# Mutating a nanobody against a stable fly Kazal-like protein

The target was a Kazal-like domain-containing protein from *Stomoxys calcitrans*.

Target sequence: MTNLYKPFLLVIFAASVLSASYSSYPSEYDPCLAQRRCSFEEFIVRAVDNNKQCLLFRNDCLFLNEVCARRANNQPALEKVEPEACRCTDICPAIHKPVCGEHGGVYTTFPNSCTMNSMACRQNKSLTKVNRAKCQRKCPDSCPGVYSPVCAEYNGAYSTFSNMCTLNMMSCELDKTFMLAHEGACTETANDNFVSIQ

Starting nanobody, numbered sequentially along the chain: QVQLQESGGGLVQPGGSLRLSCTASESDLEWLLVGWYRQISGKERELVARILFPIPLIDYSDSVKGRFTITRDNTKNTVYLQMNSLKRGDTAVYYCNAYPLVNNWYHRIWGQGTQVTVSS

Folding the sequences together gives this model.
């Protein structure tokens, strides 16, 4: 816990950076120089981006990978936050830029990153963006029957899914993007009327 | 294990009609999705019609809209595909596909398929 890199290491590191050749001093303390395959252990790290969207990472390793990727692409930094400051986004743009999210070996297509991150936040589960081809190869073909309903929206129609797993499985299988409206079963009368078929 | 059994396939003239049935081996199943797919010889399996039960969202492929109708009979654990105005291009093996709730899990299952041949 107490930083063994405290005054000694910090002073040495700072002095070297400030006085030495700026570009010729790779730091052994720079986590971006040691890219590694991250474990599957879940110790959720929460951060906000410049759009104030709360992002959930499976662990600190994946968080650092994203920090490093943003640094390499001159993107705005992420800021770690406590769980209480992690506000889930309810509004996402209607931009169709599909992304593939992974959790527990299950791959799900989302209409865009905002929608993926919103769902991850609301479910308090990390989703890791992966190569889009992984979603195009295989949809999940099973879900637990646990009743933990969510209300989803598609083209103005509202639908209650028994749980988030079934929502994601059907989004993939039907190749349709269901927007999460809220947790719990739908109580809304759809603006576009359903045709009820029993 | 729940199994799906298709029936109703056969030989029919262009312009004719057939009704396919897909019957589950158990009754009173909770279904998430049920649909009909077909495999035309030399092609990959393609959607024909499907029902998503959390809302009654019914999708038809463009090639069958207005000619085919999917319906369900919960009391008989059966899903039907009414095929009207059949064309030679509708010749295929038709498969039932479903996601029933069984033993507290939704699992995708397929039927064995039934042949539909449209020939003069």
């Amino acid at each position: 816990m107490t930083n063994l890199y405290k005054p000694f290491l910090l002073v040495i590191f700072a002095a070297s950076v400030l006085s030495a050749s700026y570009s010729s001093y790779p730091s052994e303390y720079d986590p971006c120089l040691a890219q590694r395959r991250c474990s599957f252990e879940e110790f959720i790290v929460r951060a906000v981006d410049n759009n104030k969207q709360c992002l959930l990472f499976r662990n600190d390793c994946l968080f650092l990978n994203e920090v490093c990727a943003r640094r390499a692409n001159n993107q705005p930094a992420l800021e770690k936050v406590e769980p209480e400051a992690c506000r889930c986004t309810d509004i996402c743009p209607a931009i169709h830029k599909p992304v593939c999210g992974e959790h527990g070996g299950v791959y799900t297509t989302f209409p865009n990153s905002c929608t993926m991150n919103s769902m991850a936040c609301r479910q308090n589960k990390s989703l890791t963006k992966v190569n889009r081809a992984k979603c195009q190869r295989k949809c999940p073909d099973s879900c637990p029957g646990v009743y933990s309903p969510v209300c989803a929206e598609y083209n103005g129609a509202y639908s209650t899914f028994s749980n988030m797993c079934t929502l994601n499985m059907m989004s993939c299988e039907l190749d349709k993007t269901f927007m999460l409206a809220h947790e719990g079963a739908c109580t809304e009368t759809a603006n576009d009327n359903f045709v009820s078929i029993q | 294990q729940v199994q799906l059994q298709e029936s109703g396939g056969g030989l029919v003239q262009p312009g004719g009609s057939l009704r396919l049935s897909c019957t589950a081996s158990e009754s009173d199943l909770e279904w998430l999705l049920v649909g009909w797919y077909r495999q035309i010889s030399g092609k990959e399996r393609e959607l024909v019609a499907r029902i998503l039960f959390p809302i009654p969202l019914i999708d038809y492929s463009d090639s069958v809209k207005g000619r085919f109708t999917i319906t369900r009979d919960n009391t008989k654990n059966t899903v039907y595909l009414q095929m009207n105005s059949l064309k030679r291009g509708d010749t295929a093996v038709y498969y039932c596909n479903a996601y029933p709730l069984v033993n507290n899990w939704y699992h995708r299952i397929w039927g064995q398929g039934t042949q539909v041949t449209v020939s003069s």

All structures and outcomes here were computed, and none was confirmed by experiment.

## Step 1: L52Y and L57R

In the binder's CDR2, Leu52 sat against target Phe161, Met170, Leu174 and Phe178, and Leu57 against Lys176. The starting design was predicted to be by far the better binder. The variant could not be placed reliably; tyrosine may have crowded a hydrophobic patch, or arginine repelled the lysine.

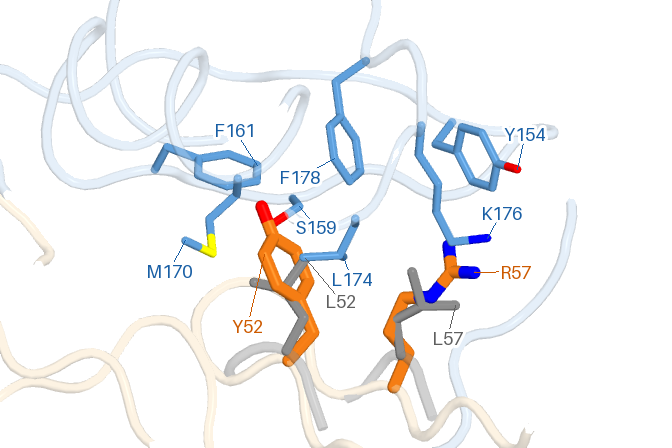
L52Y and L57R near target Phe161, Met170 and Lys176, with old side chains gray, new ones orange and target residues blue. These views use one predicted model apiece and draw its polar contacts as dashes; a bond that most other predictions lack is treated as absent in the text.

## Step 2: F53Q, I55F and Y99H

Binder Phe53 had no lasting contact, Ile55 met target Ser159 and Phe194, and CDR3's Tyr99 lay against Asp141, Met169 and Met170 while hydrogen-bonding to Glu173. Predicted affinity came out about even, so the starting design stayed. Phe55 touched Ser159 and Val195, and His99 kept only the methionines. Either the changes mattered little or they offset one another.

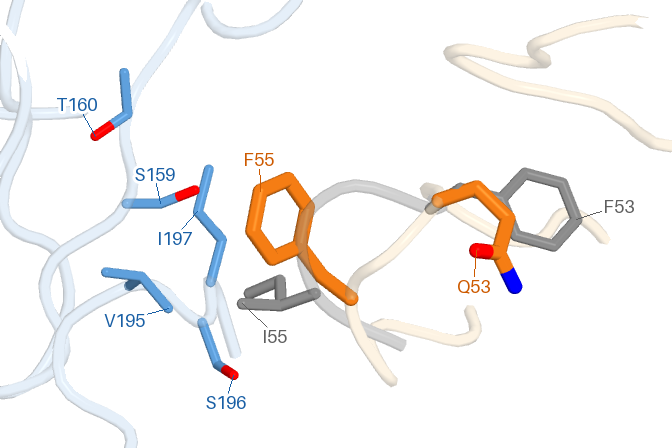
I55F and F53Q near target Ser159, Thr160 and Val195.

## Step 3: L32M and Y99F

CDR1's Leu32 rested on target Thr166 and Met170, next to Tyr99's partners. This variant was dropped, with much weaker predicted binding and no dependable pose. Phenylalanine cannot hydrogen-bond to Glu173, but His99 had lost that bond without an overall penalty, so Met32 may have contributed.

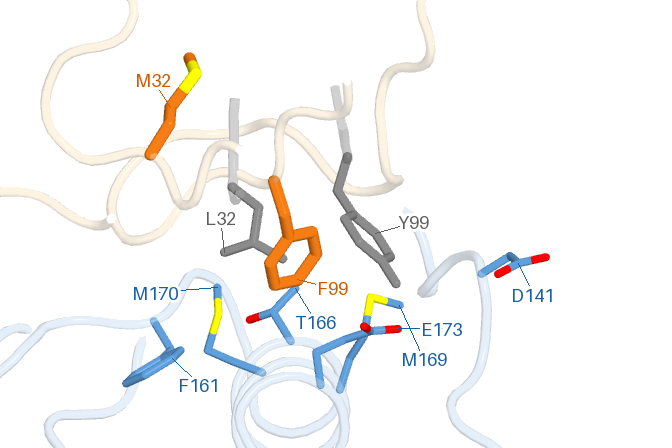
Y99F and L32M near target Thr166, Met170 and Glu173.

## Step 4: L32G and R50L

Leu32's side chain was removed along with that of binder Arg50, which touched target Leu174 and hydrogen-bonded to its backbone. The starting design remained much the stronger predicted binder. Leu50 still reached Leu174, but Gly32 held nothing, and binder Leu52 and Tyr99 both lost Met170. Uncovering that methionine was plausibly costly.

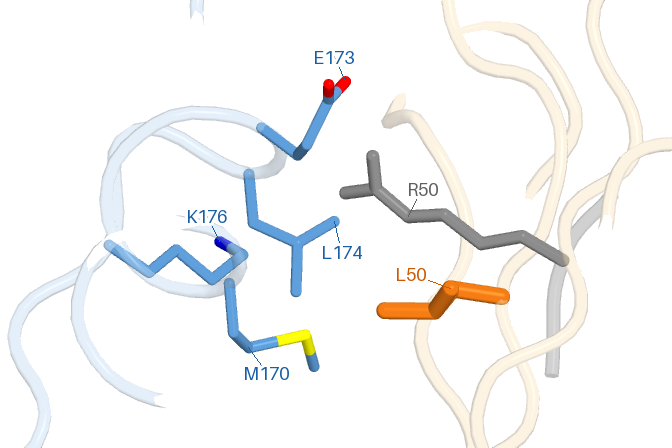
R50L near target Glu173, Leu174 and Lys176.

## Step 5: R50I, I58S and Y106E

Besides Arg50, this step changed binder Ile58, which grazed target Ile197, and Tyr106, which lay against Gly145 and Thr166 and paired backbones with Cys143. Computed affinity fell far behind, and no trustworthy pose emerged. A carboxylate may have suited that uncharged surface poorly, though the other mutations could share the blame.

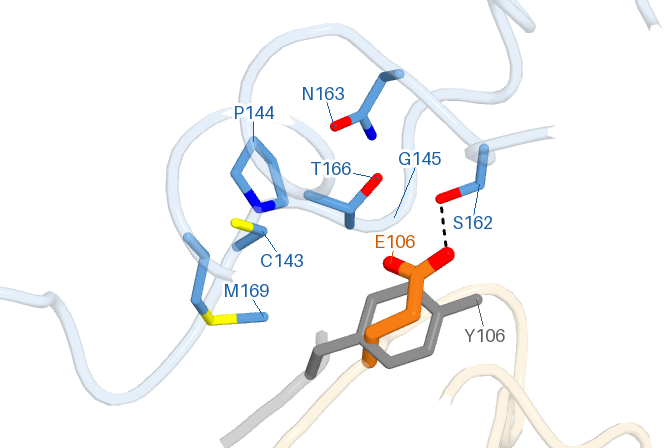
Y106E near target Cys143, Gly145 and Thr166.

## Step 6: F53W and P54L

Binder Phe53 was free of the target, while Pro54 leaned on target Phe161. The variant was set aside as a weaker predicted binder. Neither new side chain found a steady partner, and binder Leu57 lost Lys176. Proline's rigid ring may have helped shape CDR2.

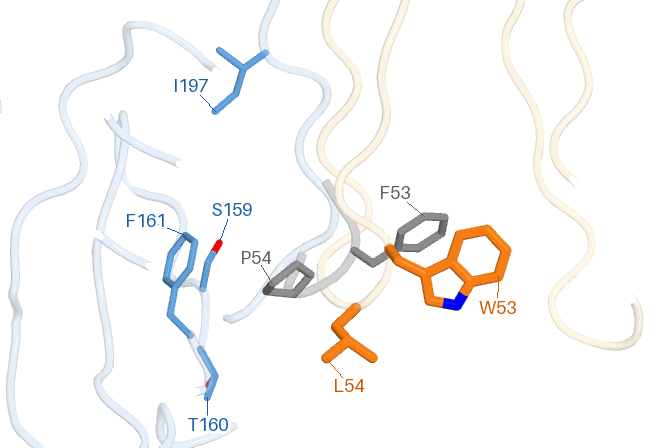
P54L and F53W near target Ser159 and Phe161.

## Step 7: P54L and Y106D

The proline against target Phe161 and the tyrosine against Gly145 and Thr166 were replaced together. The starting design was predicted to bind far better, and the variant's placement was uncertain. P54L had already appeared in a losing variant, but the deeper fall again suggested that binder position 106 disfavored an acid.

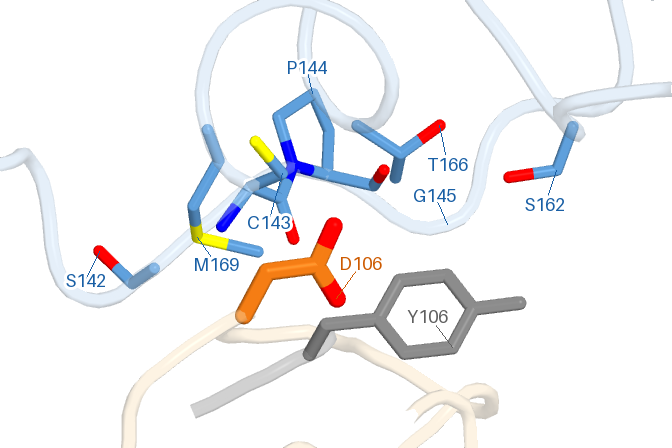
Y106D near target Cys143, Gly145 and Thr166.

## Step 8: P56N and Y99P

Binder Pro56 brushed target Val195, Ser196 and Ile197, while Tyr99 covered Met169 and Met170. Predicted affinity came out far behind, with no credible pose. Proline at 99 removed the aromatic ring and a backbone NH, and may have distorted the base of CDR3.

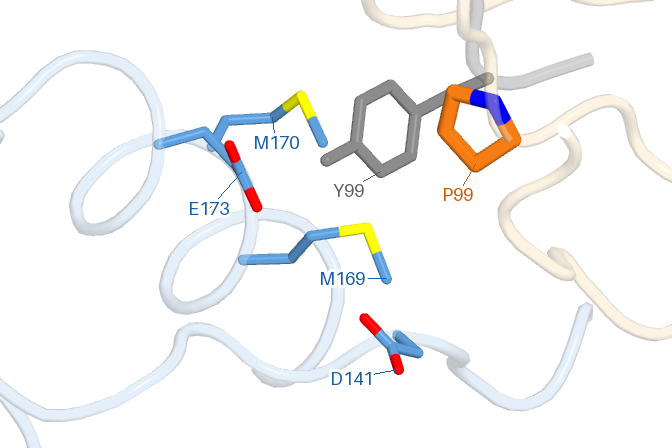
Y99P near target Met169, Met170 and Glu173.

## Step 9: P56G, Y106W and H107R

Pro56 sat at the interface's edge, Tyr106 lay against target Gly145 and Thr166, and binder His107 touched Ser142. This variant was a keeper, with stronger predicted binding, and became the best design so far.

Trp106 kept the backbone bond to Cys143, pressed against Cys143 and Thr166, and added a hydrogen bond to Ser162. Arg107 stayed by Ser142, Gly56 skimmed Val195, and binder Leu57 gained Tyr154. The broad indole, with its hydrogen-bond donor, offered a likely explanation, though no mutation was tested alone.

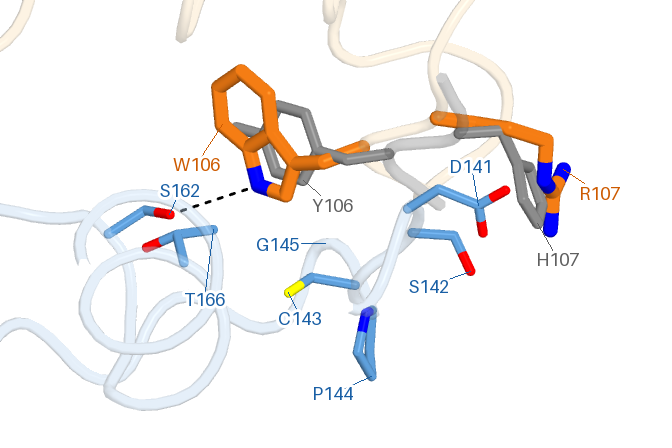
Y106W and H107R near target Ser142, Cys143, Ser162 and Thr166.

## Step 10: L32F and G56A

Binder Leu32 now touched target Phe161 as well as Thr166 and Met170, and Gly56 lay lightly against Val195. The best design so far was the better predicted binder. Phe32 kept leucine's partners and Ala56 had none, while binder Leu52 and Pro54 both lost Phe161. The larger ring may have crowded them, or alanine restricted the turn.

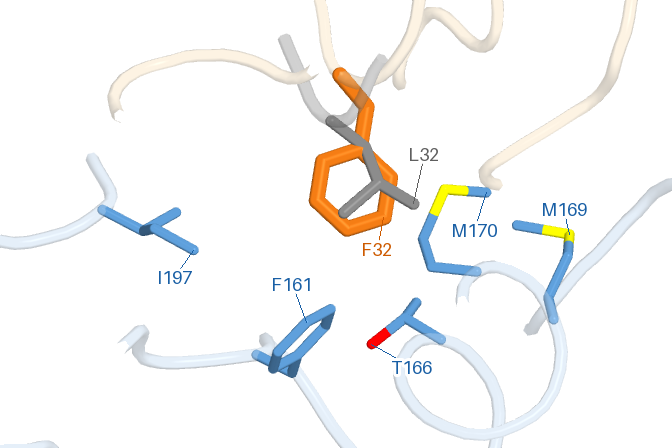
L32F near target Phe161, Thr166 and Met170.

## Step 11: I55F and V102I

Binder Ile55 now lay among target Tyr154, Ala157, Ser159 and Phe178; Val102 had no regular partner. Predicted affinity came out ahead, and both mutations were carried forward.

Phe55 kept those contacts and the backbone hydrogen bond to Ser159, and extended to Ala152, Glu153, Tyr158 and Phe161. Ile102 stayed clear of the target, so the ring filling an aromatic-lined pocket was the likelier cause. I55F had come with no net gain in step 2; perhaps Gly56 now let it settle, or Y99H had masked its benefit.

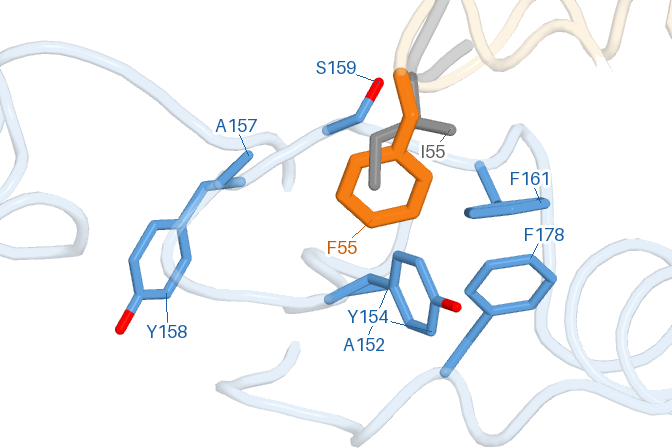
I55F among target Tyr154, Ser159, Phe161 and Phe178.

## Step 12: F53Q and R107L

Binder Phe53 still made no steady contact, and Arg107 touched target Ser142. The variant was kept as the new best design so far, with better predicted binding.

Leu107 reached Met119, and binder Trp105 picked up Thr115, extending CDR3's hold to another target helix. Leucine against methionine made a plausible hydrophobic gain. Gln53 remained unengaged, although an indirect contribution could not be excluded.

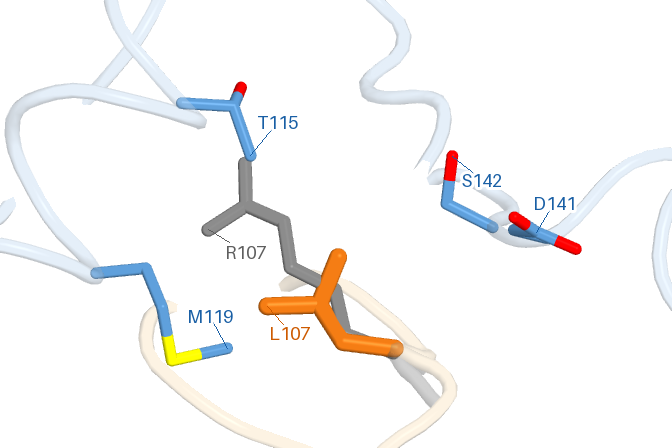
R107L near target Thr115, Met119 and Ser142.

## Step 13: L52F and N104D

Binder Leu52 nestled against target Met170, Leu174 and Phe178, and Asn104 paired backbones with Gly145. Of the two designs, the best so far was predicted to bind better. Phe52 added Phe161 and Asp104 kept the backbone bond, but CDR3 lost Thr115 and Met119. That loss may have mattered, though the contacts did not show which mutation caused it.

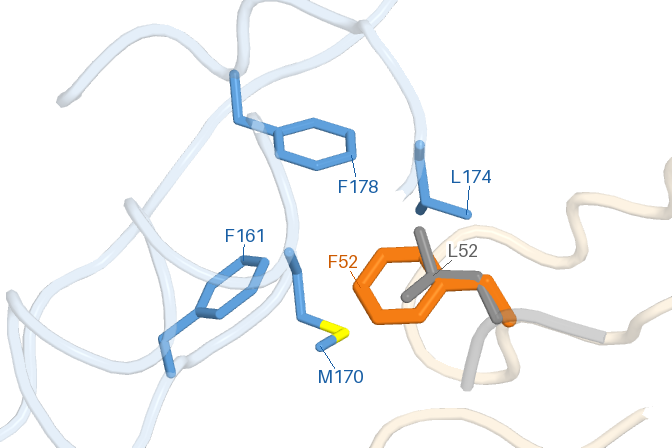
L52F among target Phe161, Met170, Leu174 and Phe178.

## Step 14: N104L and W106M

Binder Asn104 held target Gly145 through its backbone, while Trp106 engaged Cys143, Ser162 and Thr166. Modelled affinity came out far behind. Both backbone bonds survived, but Met106 lay against Thr166 alone and lost the Ser162 hydrogen bond. Backbone pairing apparently was not enough without a ring there, although Leu104 may also have hurt.

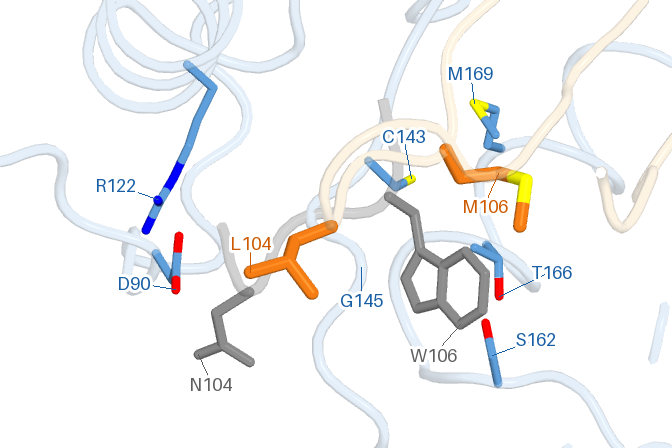
W106M and N104L near target Cys143, Gly145, Ser162 and Thr166.

## Step 15: L32N and W105G

Binder Leu32 covered target Phe161, Thr166 and Met170, and Trp105 spanned Pro111, Thr115, Cys143 and Pro144. The variant was discarded, its predicted binding much weaker. Asn32 and Gly105 made only glancing contacts, the pose shifted, and the salt bridges from binder Asp59 to Lys176 and Arg108 to Asp141 broke. Two hydrophobic anchors had probably gone at once.

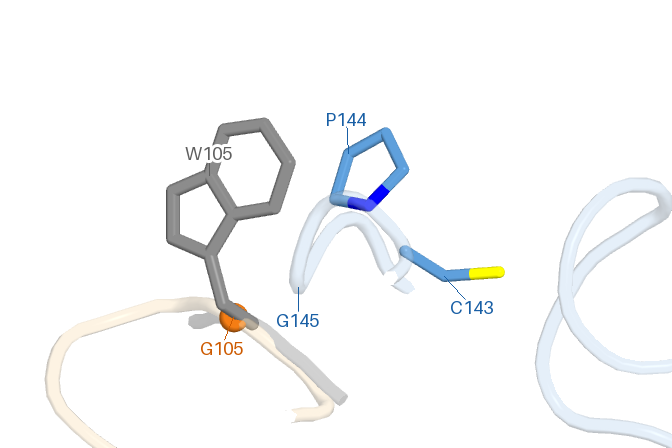
W105G near target Cys143, Pro144 and Gly145.

## Step 16: F55R, N103D and R108E

Binder Phe55 filled its pocket, Asn103 hydrogen-bonded to target Arg122, and Arg108 formed a salt bridge with Asp141 while lying close to Arg137. The best design so far was by far the better predicted binder, and the variant had no reliable pose. Acids might have complemented the target's arginines, but Glu108 would also face Asp141, and Arg55 would bring charge into an aromatic pocket.

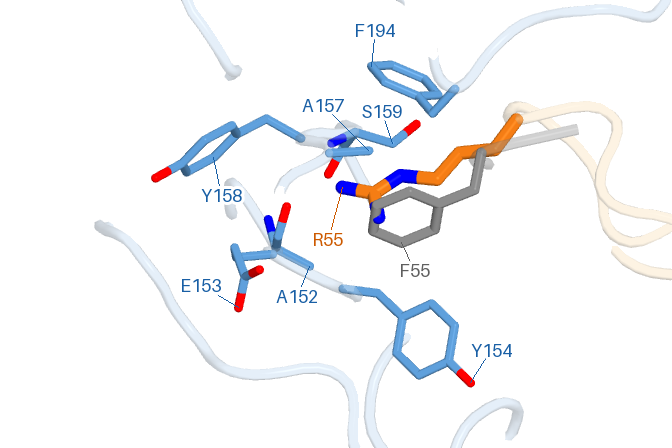
F55R near target Tyr154, Ala157 and Ser159.

## The final design and what the target favors

The best design overall came from step 12. It carried F53Q, I55F, P56G, V102I, Y106W and H107L (by way of arginine), and was predicted to bind far better than the start, with a confidently modelled interface.

Final sequence: QVQLQESGGGLVQPGGSLRLSCTASESDLEWLLVGWYRQISGKERELVARILQPFGLIDYSDSVKGRFTITRDNTKNTVYLQMNSLKRGDTAVYYCNAYPLINNWWLRIWGQGTQVTVSS

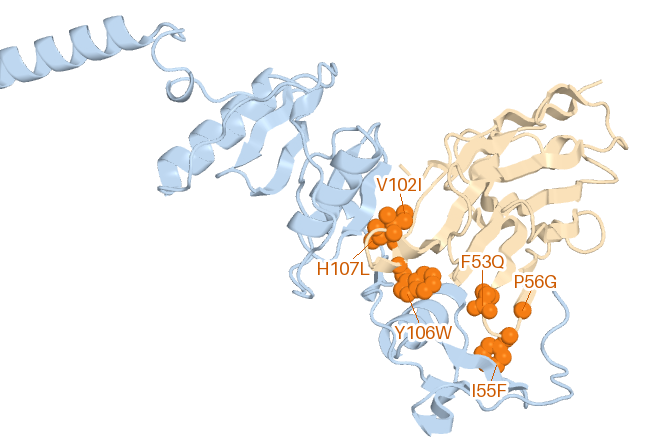
The whole final complex, with the target pale blue, the binder pale orange and side chains that differ from the start as orange spheres.

Because mutations always came in groups, the preferences of single positions are inferences. The predictions favored leucines at binder positions 32, 33 and 52 around target Met170, with Pro54 against Phe161. They also favored Phe55 in the pocket lined by Tyr154, Phe161 and Phe178, followed by a flexible Gly56.

In CDR3, they favored a ring at 99 over target Met169 and Met170, tryptophan at 105 against Pro111 and Pro144, tryptophan at 106 bonding to Ser162, and leucine at 107 against Met119. The backbones of binder residues 104, 106 and 108 paired with target Gly145, Cys143 and Asp141. Salt bridges completed the interface, from binder Arg50 to Glu173, Asp59 to Lys176 and Arg108 to Asp141.

The predictions disfavored variants that replaced Leu32 or Pro54, enlarged Leu52, stripped the ring from 105 or 106, or put charge at 55 or 106. Extra bulk looked useful only where the target offered room for it.